# Shaping a minibinder against the enamine deaminase RidA

The starting design is an 84-residue minibinder that rests one helix and one strand against its target, the enamine deaminase RidA from Acetobacter.

Target sequence: MTMVCEQERDGISLRRVRGFDRHADHFPPRMSEQLRLAFSAGRAALAARGASMTDVVRVIYRVKDTEGLPHCAPFLYGAFGERQPISTLLVVPEFERPDVEIEIDLIARLPERTAPL

Starting design: MKRKTSEIKTGKLTINIVMEFDEEKKVVKVEYDVKVKGSLTKEEWEELLKLLVKDVPDRKRKNSKFLKEQGVKEYQFHMNFTPN

Here is the predicted structure of the unmutated complex.
């Protein structure tokens, strides 16, 4: 499944961002490592479009269960610091791939540019 | 009405919890609405997540008789976090 990116005049929406480890060619077994990689992938996708994590105004987290969440805390703080975006966390019954533990959407808002290019 | 509410206040956080039973679908949804005074430090984030991870199974266990008696098929956990 591929990340979906939608860009509008004042916003970027990244959907289905997942923590696939391209180097090891798998999803890491731990939710926290998948989250770290998902944030890395999301950060790169935003940067490619002139944005950063500080532009993110909303995050949706979809997780298999709550058991792995405390181990995710360092990465949640590491991604956004003290200024957390509006966040929704959903426990979902199943992903289409059983090795996916967490999936996120990132919604960023950008200043409107006055000149096209 | 098959809807229960409760509230947890701790430090900067006010957490409103709504438990709602959809009798037709046999689904219980528990939604945590977290509101923060100001911002959270790293340690405060860790404490929030630990509180939620503990509260979710504890609340499910405390309601286990109801869940069994009503034939609940699915128990959903949702959390919304709104910064100030």

Binder strand 4 pairs with a target strand through backbone hydrogen bonds, joining Phe77, Met79 and Phe81 to the target's Val91, Leu89 and Ser87. Binder helix 1 lies across the target helix bearing Pro70, Ala73 and Tyr77 and reaches the neighbouring loops.

The structures and all effects on binding come from a computer model's assessment of the interface, not from measurement. Each variant is made from, and compared with, the best design so far, called the working design.

## Helix 1, its preceding loop and strand 4

What does W45N do in helix 1?

Result: The variant is predicted to bind worse. Trp45 lies against target Gln84, whereas the smaller asparagine meets target Glu82. The binder shifts, and its helix loses contacts with target Ala73 and Thr66, suggesting that the broad ring helps seat it.

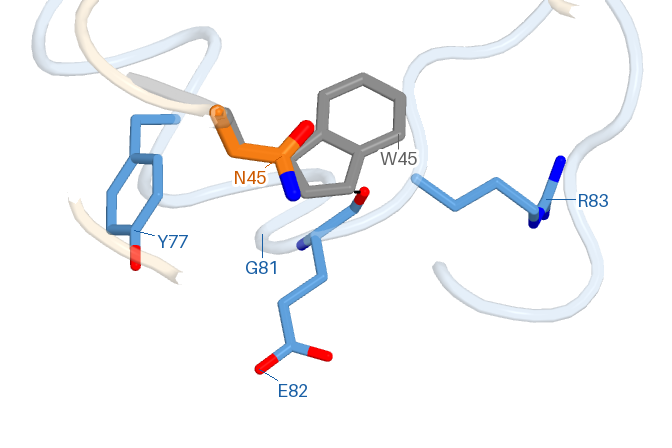
W45N near target Tyr77 and Glu82, with the old binder laid onto the new pose, the old side chain gray, the new one orange and target residues blue. The close-ups each come from a single predicted structure, whose polar contacts are dashed; the description keeps to bonds found in a majority of the models.

How does N80R fare in strand 4?

Result: Predicted binding is about the same, and the mutation is not kept. Asn80 hydrogen-bonds to target Thr88, while arginine only grazes target Ser87 and Thr88. That bond appears to contribute little.

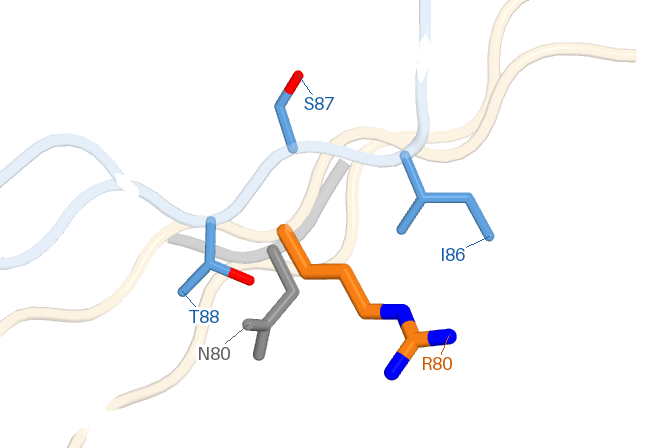
N80R beside target Ile86, Ser87 and Thr88.

What follows from L49Y in helix 1?

Result: The predicted effect is negative. Leu49 sits against target Pro70 and Ala73. Tyrosine instead meets target Leu76, Tyr77 and Gln84, hydrogen-bonding to the last, and the binder docks differently. The ring may be too large for the leucine's place.

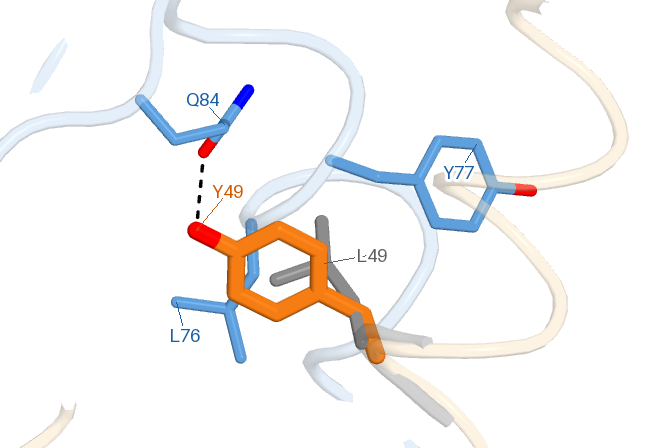
L49Y with target Leu76, Tyr77 and Gln84, the old binder laid onto the new pose.

Does H78D in strand 4 make a difference?

Result: Predicted binding is weaker. Both side chains touch target Leu90, but binder Phe77 loses contact with target Leu89, and binder Pro83 with target Pro85. A short, charged aspartate probably suits neither a strand nor a hydrophobic neighbour.

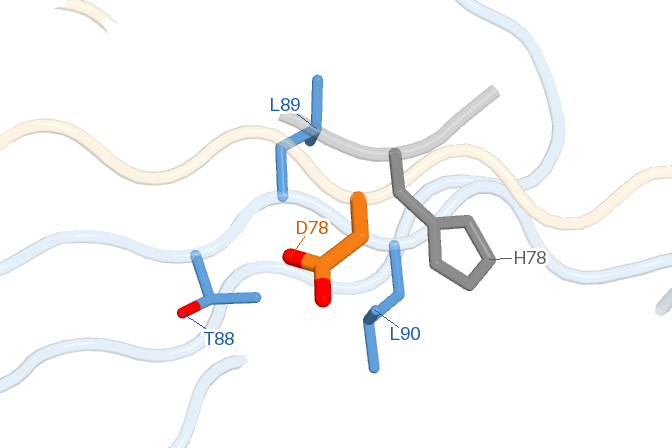
H78D beside target Thr88, Leu89 and Leu90.

What about L40N, in the loop before helix 1?

Result: The predicted effect is neutral, so Leu40 stays. Leucine only brushes target Tyr77, and asparagine is similarly loose against target Tyr77, Gly81, Glu82 and Gln84. A new contact between binder Val56 and target Thr66 brings no evident benefit.

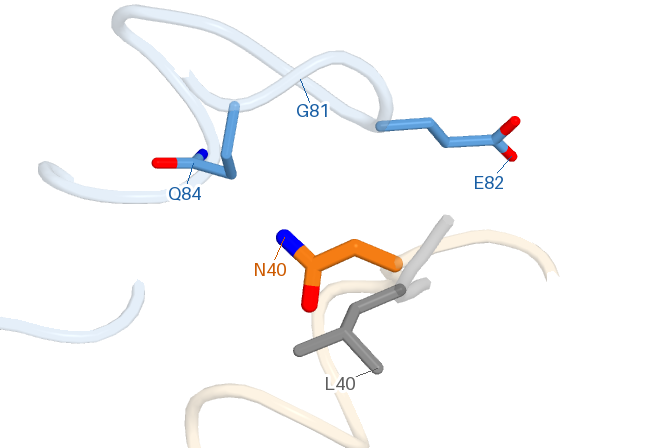
L40N near target Gly81, Glu82 and Gln84.

How does L40H/F81A, spanning that loop and strand 4, perform?

Result: It is predicted to bind far worse, and the model cannot place it reliably. Phe81 had rested against target Gln84, while Leu40 hardly met the target. Losing the ring is the likelier cause, though the pair does not isolate it.

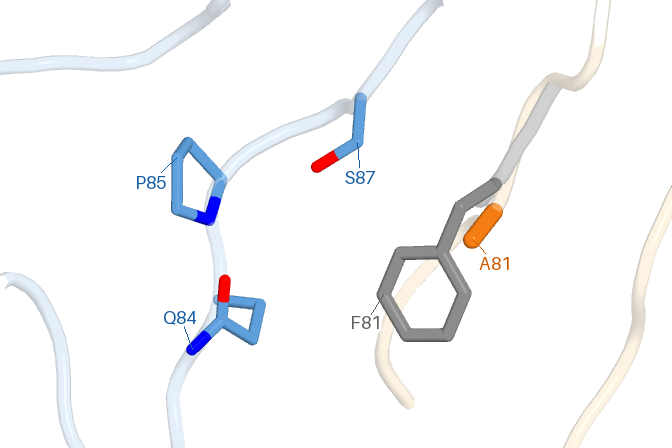
F81A with target Gln84, Pro85 and Ser87.

What does N80Q, a longer amide in strand 4, change?

Result: Predicted binding is essentially unchanged, and Asn80 stays. Glutamine preserves the hydrogen bond to target Thr88, so the extra length seems easily accommodated.

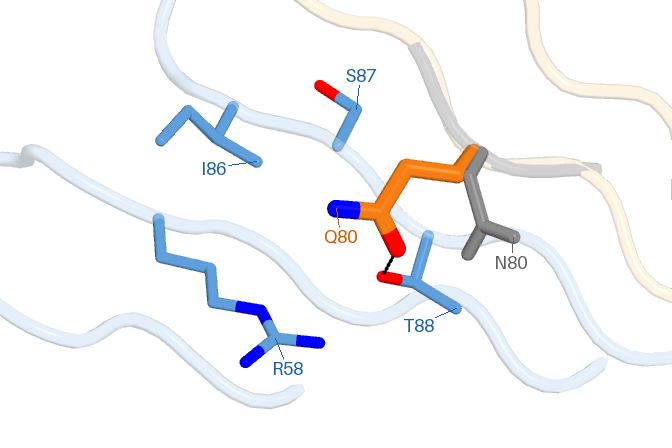
N80Q near target Arg58, Ile86, Ser87 and Thr88.

How does helix 1 take V53I?

Result: The variant underperforms in silico. Val53 touches target Thr66 and Pro70, but isoleucine retains only Pro70, and binder Glu46 loses target Ala73. Even one added carbon may disturb the helix's fit.

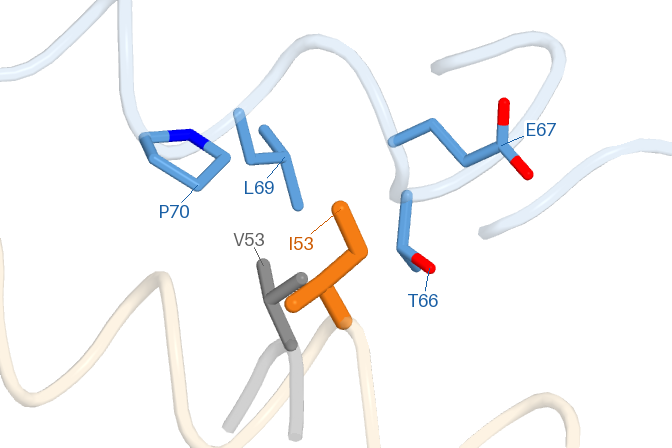
V53I among target Thr66, Glu67, Leu69 and Pro70.

## Around the target's Glu67 and Val91

What happens with P57R, further along helix 1?

Result: Predicted binding is far stronger, and this becomes the working design. Pro57 has no consistent target contact, whereas arginine forms a salt bridge with target Glu67. That charge pairing probably drives the gain, and removing a proline may also help the helix. Nearby contacts rearrange: binder Glu46 gains target Pro70, binder Phe81 trades packing with target Gln84 for Ser87, and binder Phe77 loses target Leu89.

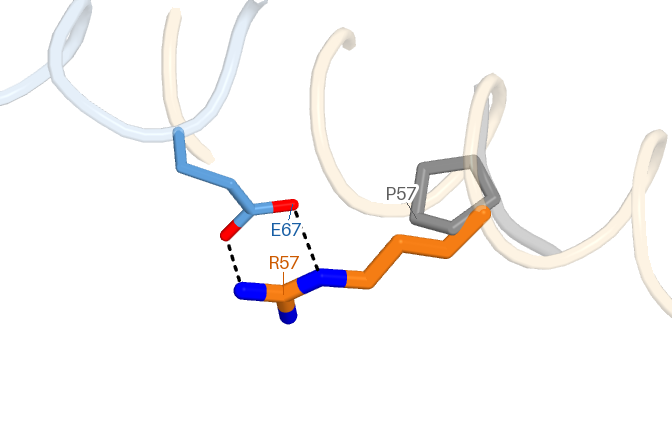
P57R with target Glu67.

What is the effect of F77V in strand 4?

Result: The variant is predicted to bind better and is carried forward. Valine keeps both the backbone hydrogen bond and the packing with target Val91, while binder Val53 gains target Glu67 and Leu69. A compact, strand-favoring residue may let the helix settle closer.

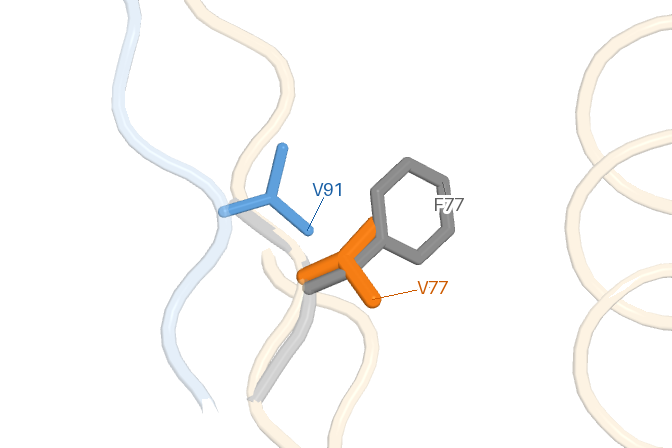
F77V beside target Val91.

## The strand pairing and the helix face

How does F81Y, which adds a hydroxyl in strand 4, compare?

Result: It performs about equally in silico and is not adopted. Tyrosine keeps the backbone bond and packing with target Ser87 and adds target Gln84. Binder Pro83 gains target Pro85, while binder Asn80 loses its bond to target Thr88. Either aromatic ring seems to serve.

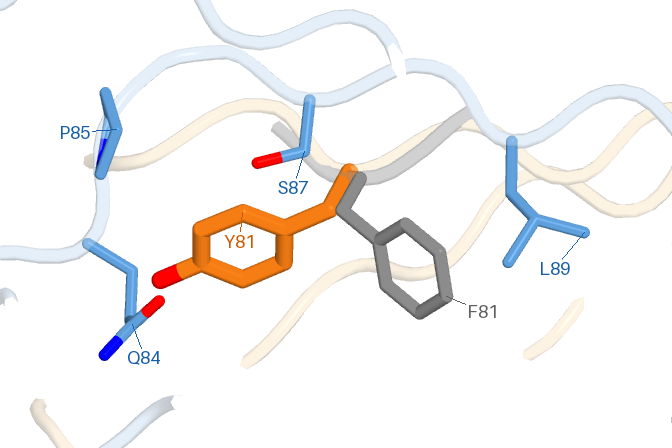
F81Y with target Gln84, Pro85, Ser87 and Leu89.

What comes of K42D/F81P, in helix 1 and strand 4?

Result: The predicted effect is strongly negative, and no dependable binding arrangement emerges. Lys42 had lain against target Pro74 and Tyr77, and Phe81 had paired with target Ser87. Proline lacks the backbone NH used in strand pairing, making it a plausible cause, but the aspartate could also contribute.

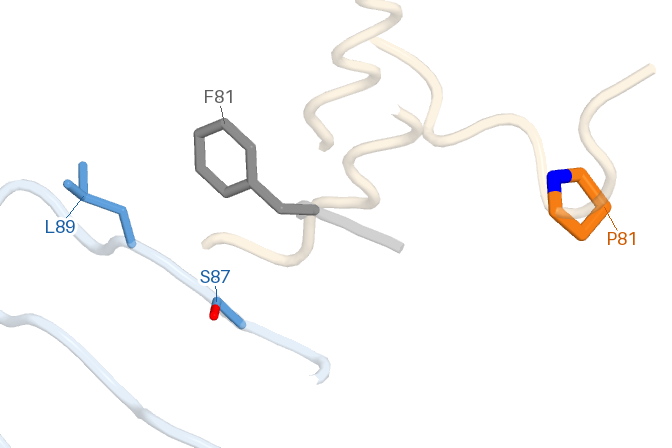
F81P near target Ser87 and Leu89, the variant laid onto the earlier design's pose.

And K42L/L49K, both in helix 1?

Result: Predicted binding is far weaker, with the binder's placement uncertain. Leu49 had occupied a nonpolar patch formed by target Leu69, Pro70 and Ala73, where burying a lysine's charge would probably be costly. The effect of replacing Lys42 beside target Pro74 and Tyr77 cannot be separated out.

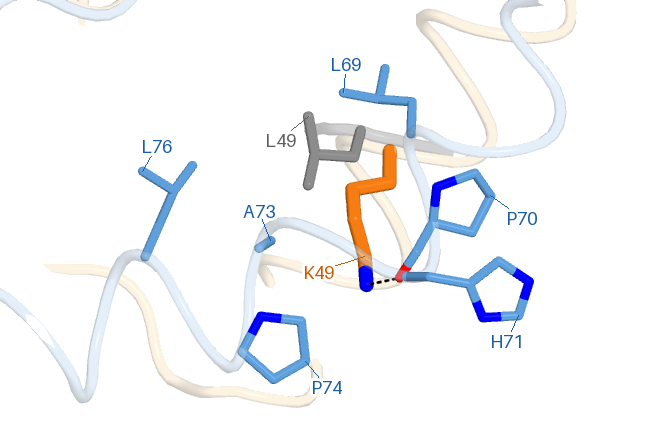
L49K among target Leu69, Pro70, Ala73 and Leu76.

What does F81E do in strand 4?

Result: The variant is predicted to bind far worse. Glutamate retains the backbone bond to target Ser87 but loses the ring's packing against it. Backbone pairing alone appears insufficient with a charged, nonaromatic side chain here.

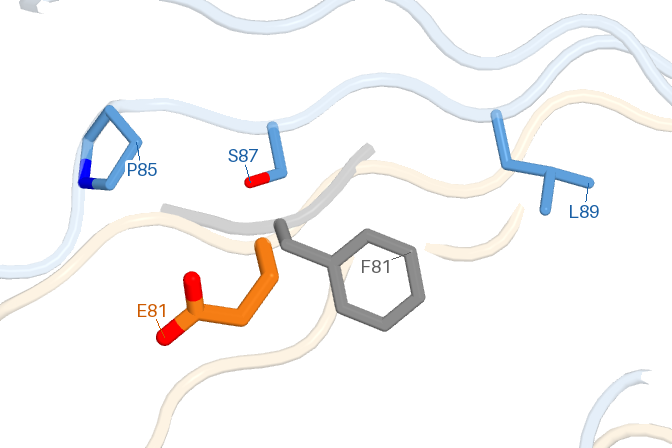
F81E beside target Pro85, Ser87 and Leu89.

How does K42E/H78I, in helix 1 and strand 4, fare?

Result: It outperforms the working design in silico, and both mutations are kept. Glu42 touches target Pro74 and Tyr77 as lysine did, and Ile78 still meets target Leu90. Binder Trp45 gains target Leu76 and Tyr77, while binder Glu46 and Phe81 lose their packing with target Ala73 and Ser87, respectively. Isoleucine plausibly suits both the strand and its leucine partner, but neither mutation can be credited alone.

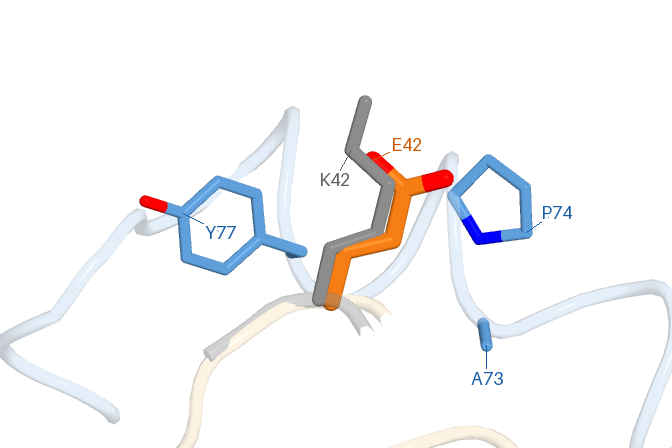
K42E near target Ala73, Pro74 and Tyr77.

Does V53L in helix 1 matter?

Result: Predicted binding is much weaker, and the model finds no convincing placement. Val53 had fitted against target Thr66, Glu67 and Pro70. Together with V53I, this suggests little room for a larger side chain.

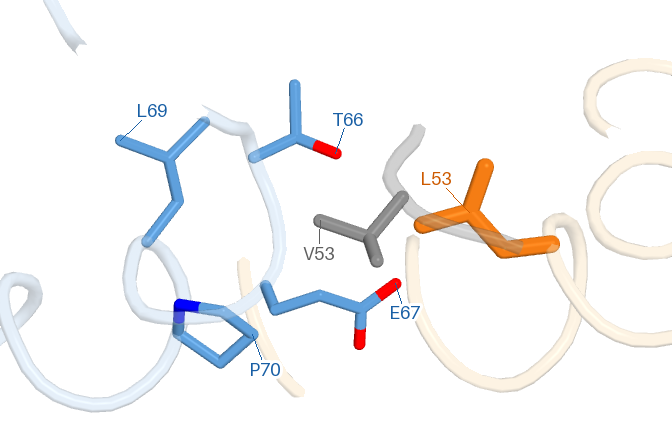
V53L with target Thr66, Glu67, Leu69 and Pro70, the variant laid onto the earlier design's pose.

What follows from F81T in strand 4?

Result: The variant greatly underperforms in silico, leaving its position on the target unresolved. In the working design, Phe81's only steady contact is its backbone bond to target Ser87, so contacts do not explain the loss. The ring may support the local structure in a way threonine cannot.

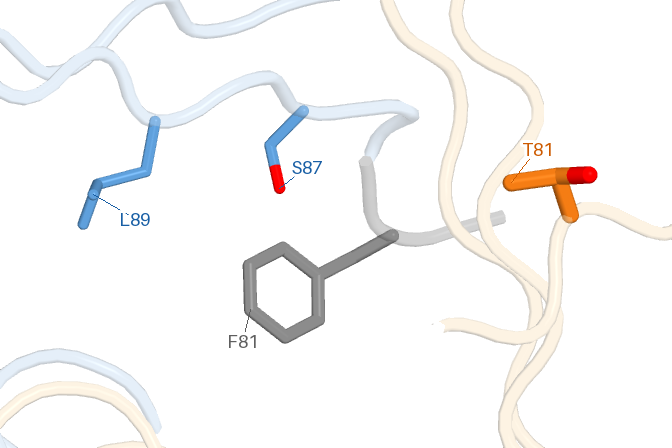
F81T near target Ser87 and Leu89, the variant laid onto the earlier design's pose.

How does E42W perform, early in helix 1?

Result: The predicted effect is strongly negative, and the complex cannot be modelled with confidence. Glu42 had rested against target Pro74 and Tyr77. A rigid, bulky indole may not fit where flexible glutamate and lysine both do.

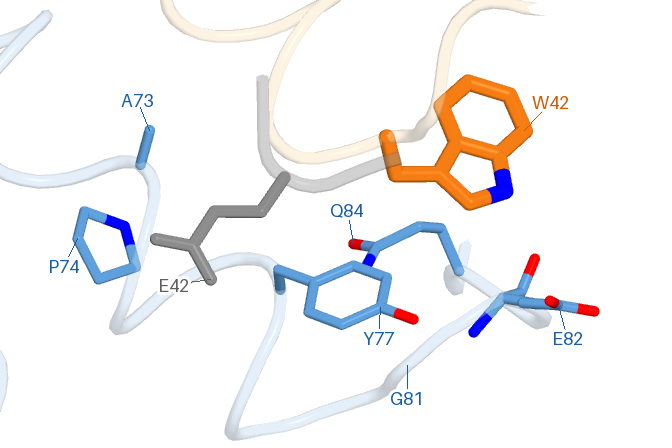
E42W near target Ala73, Pro74 and Tyr77, the variant laid onto the earlier design's pose.

What happens with R57F/M79H, in helix 1 and strand 4?

Result: The variant is predicted to bind much worse. Phe57 loses the salt bridge to target Glu67 and finds no steady partner. His79 keeps methionine's backbone bond and packing with target Leu89, while binder Ser39 loses target Glu82. The missing salt bridge is the likelier cause, although a more polar residue at 79 may add to it.

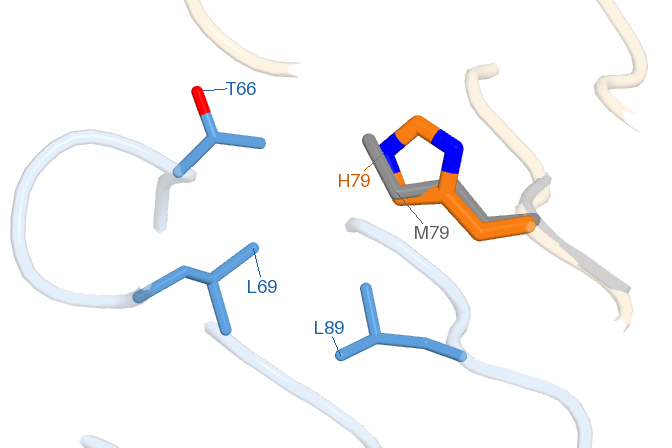
M79H with target Thr66, Leu69 and Leu89.

## The whole interface

The best design is P57R/F77V/K42E/H78I. It is predicted to bind far better than the start, and its interface is modelled with confidence.

Final design: MKRKTSEIKTGKLTINIVMEFDEEKKVVKVEYDVKVKGSLTEEEWEELLKLLVKDVRDRKRKNSKFLKEQGVKEYQVIMNFTPN

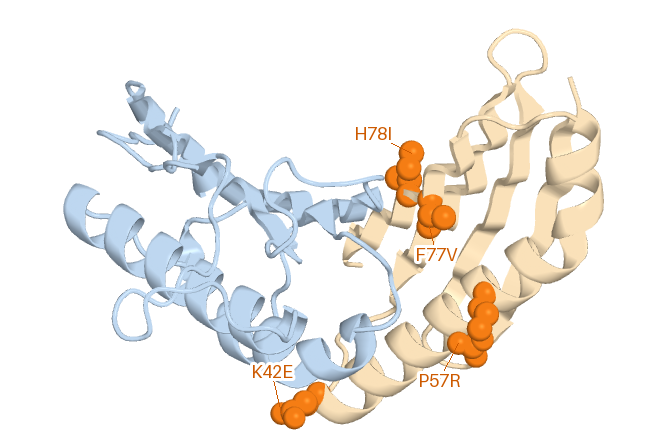
The final complex, with the target pale blue, the binder pale orange and the side chains that differ from the start as orange spheres.

The predictions favor a binder strand paired with target Ser87, Leu89 and Val91. Along it, they prefer compact valine at 77 and an aromatic ring at 81, with hydrophobic Ile78 and Met79 meeting target Leu90 and Leu89, though those two were never tested in isolation. Binder position 80 accepts several polar side chains, and loop position 40 takes leucine or asparagine.

On the binder's helix, the predictions favor arginine at 57 to pair with target Glu67, small valine at 53 beside target Pro70, and leucine at 49 on the nonpolar patch around target Ala73. They also favor tryptophan at 45, against target Leu76, Tyr77 and Gln84, and accept a long, flexible residue of either charge at 42.

The changes to avoid, by these predictions, are added bulk at binder positions 42, 49 and 53, a small polar residue at 45, aspartate at 78, and loss of either the ring at 81 or the salt bridge at 57.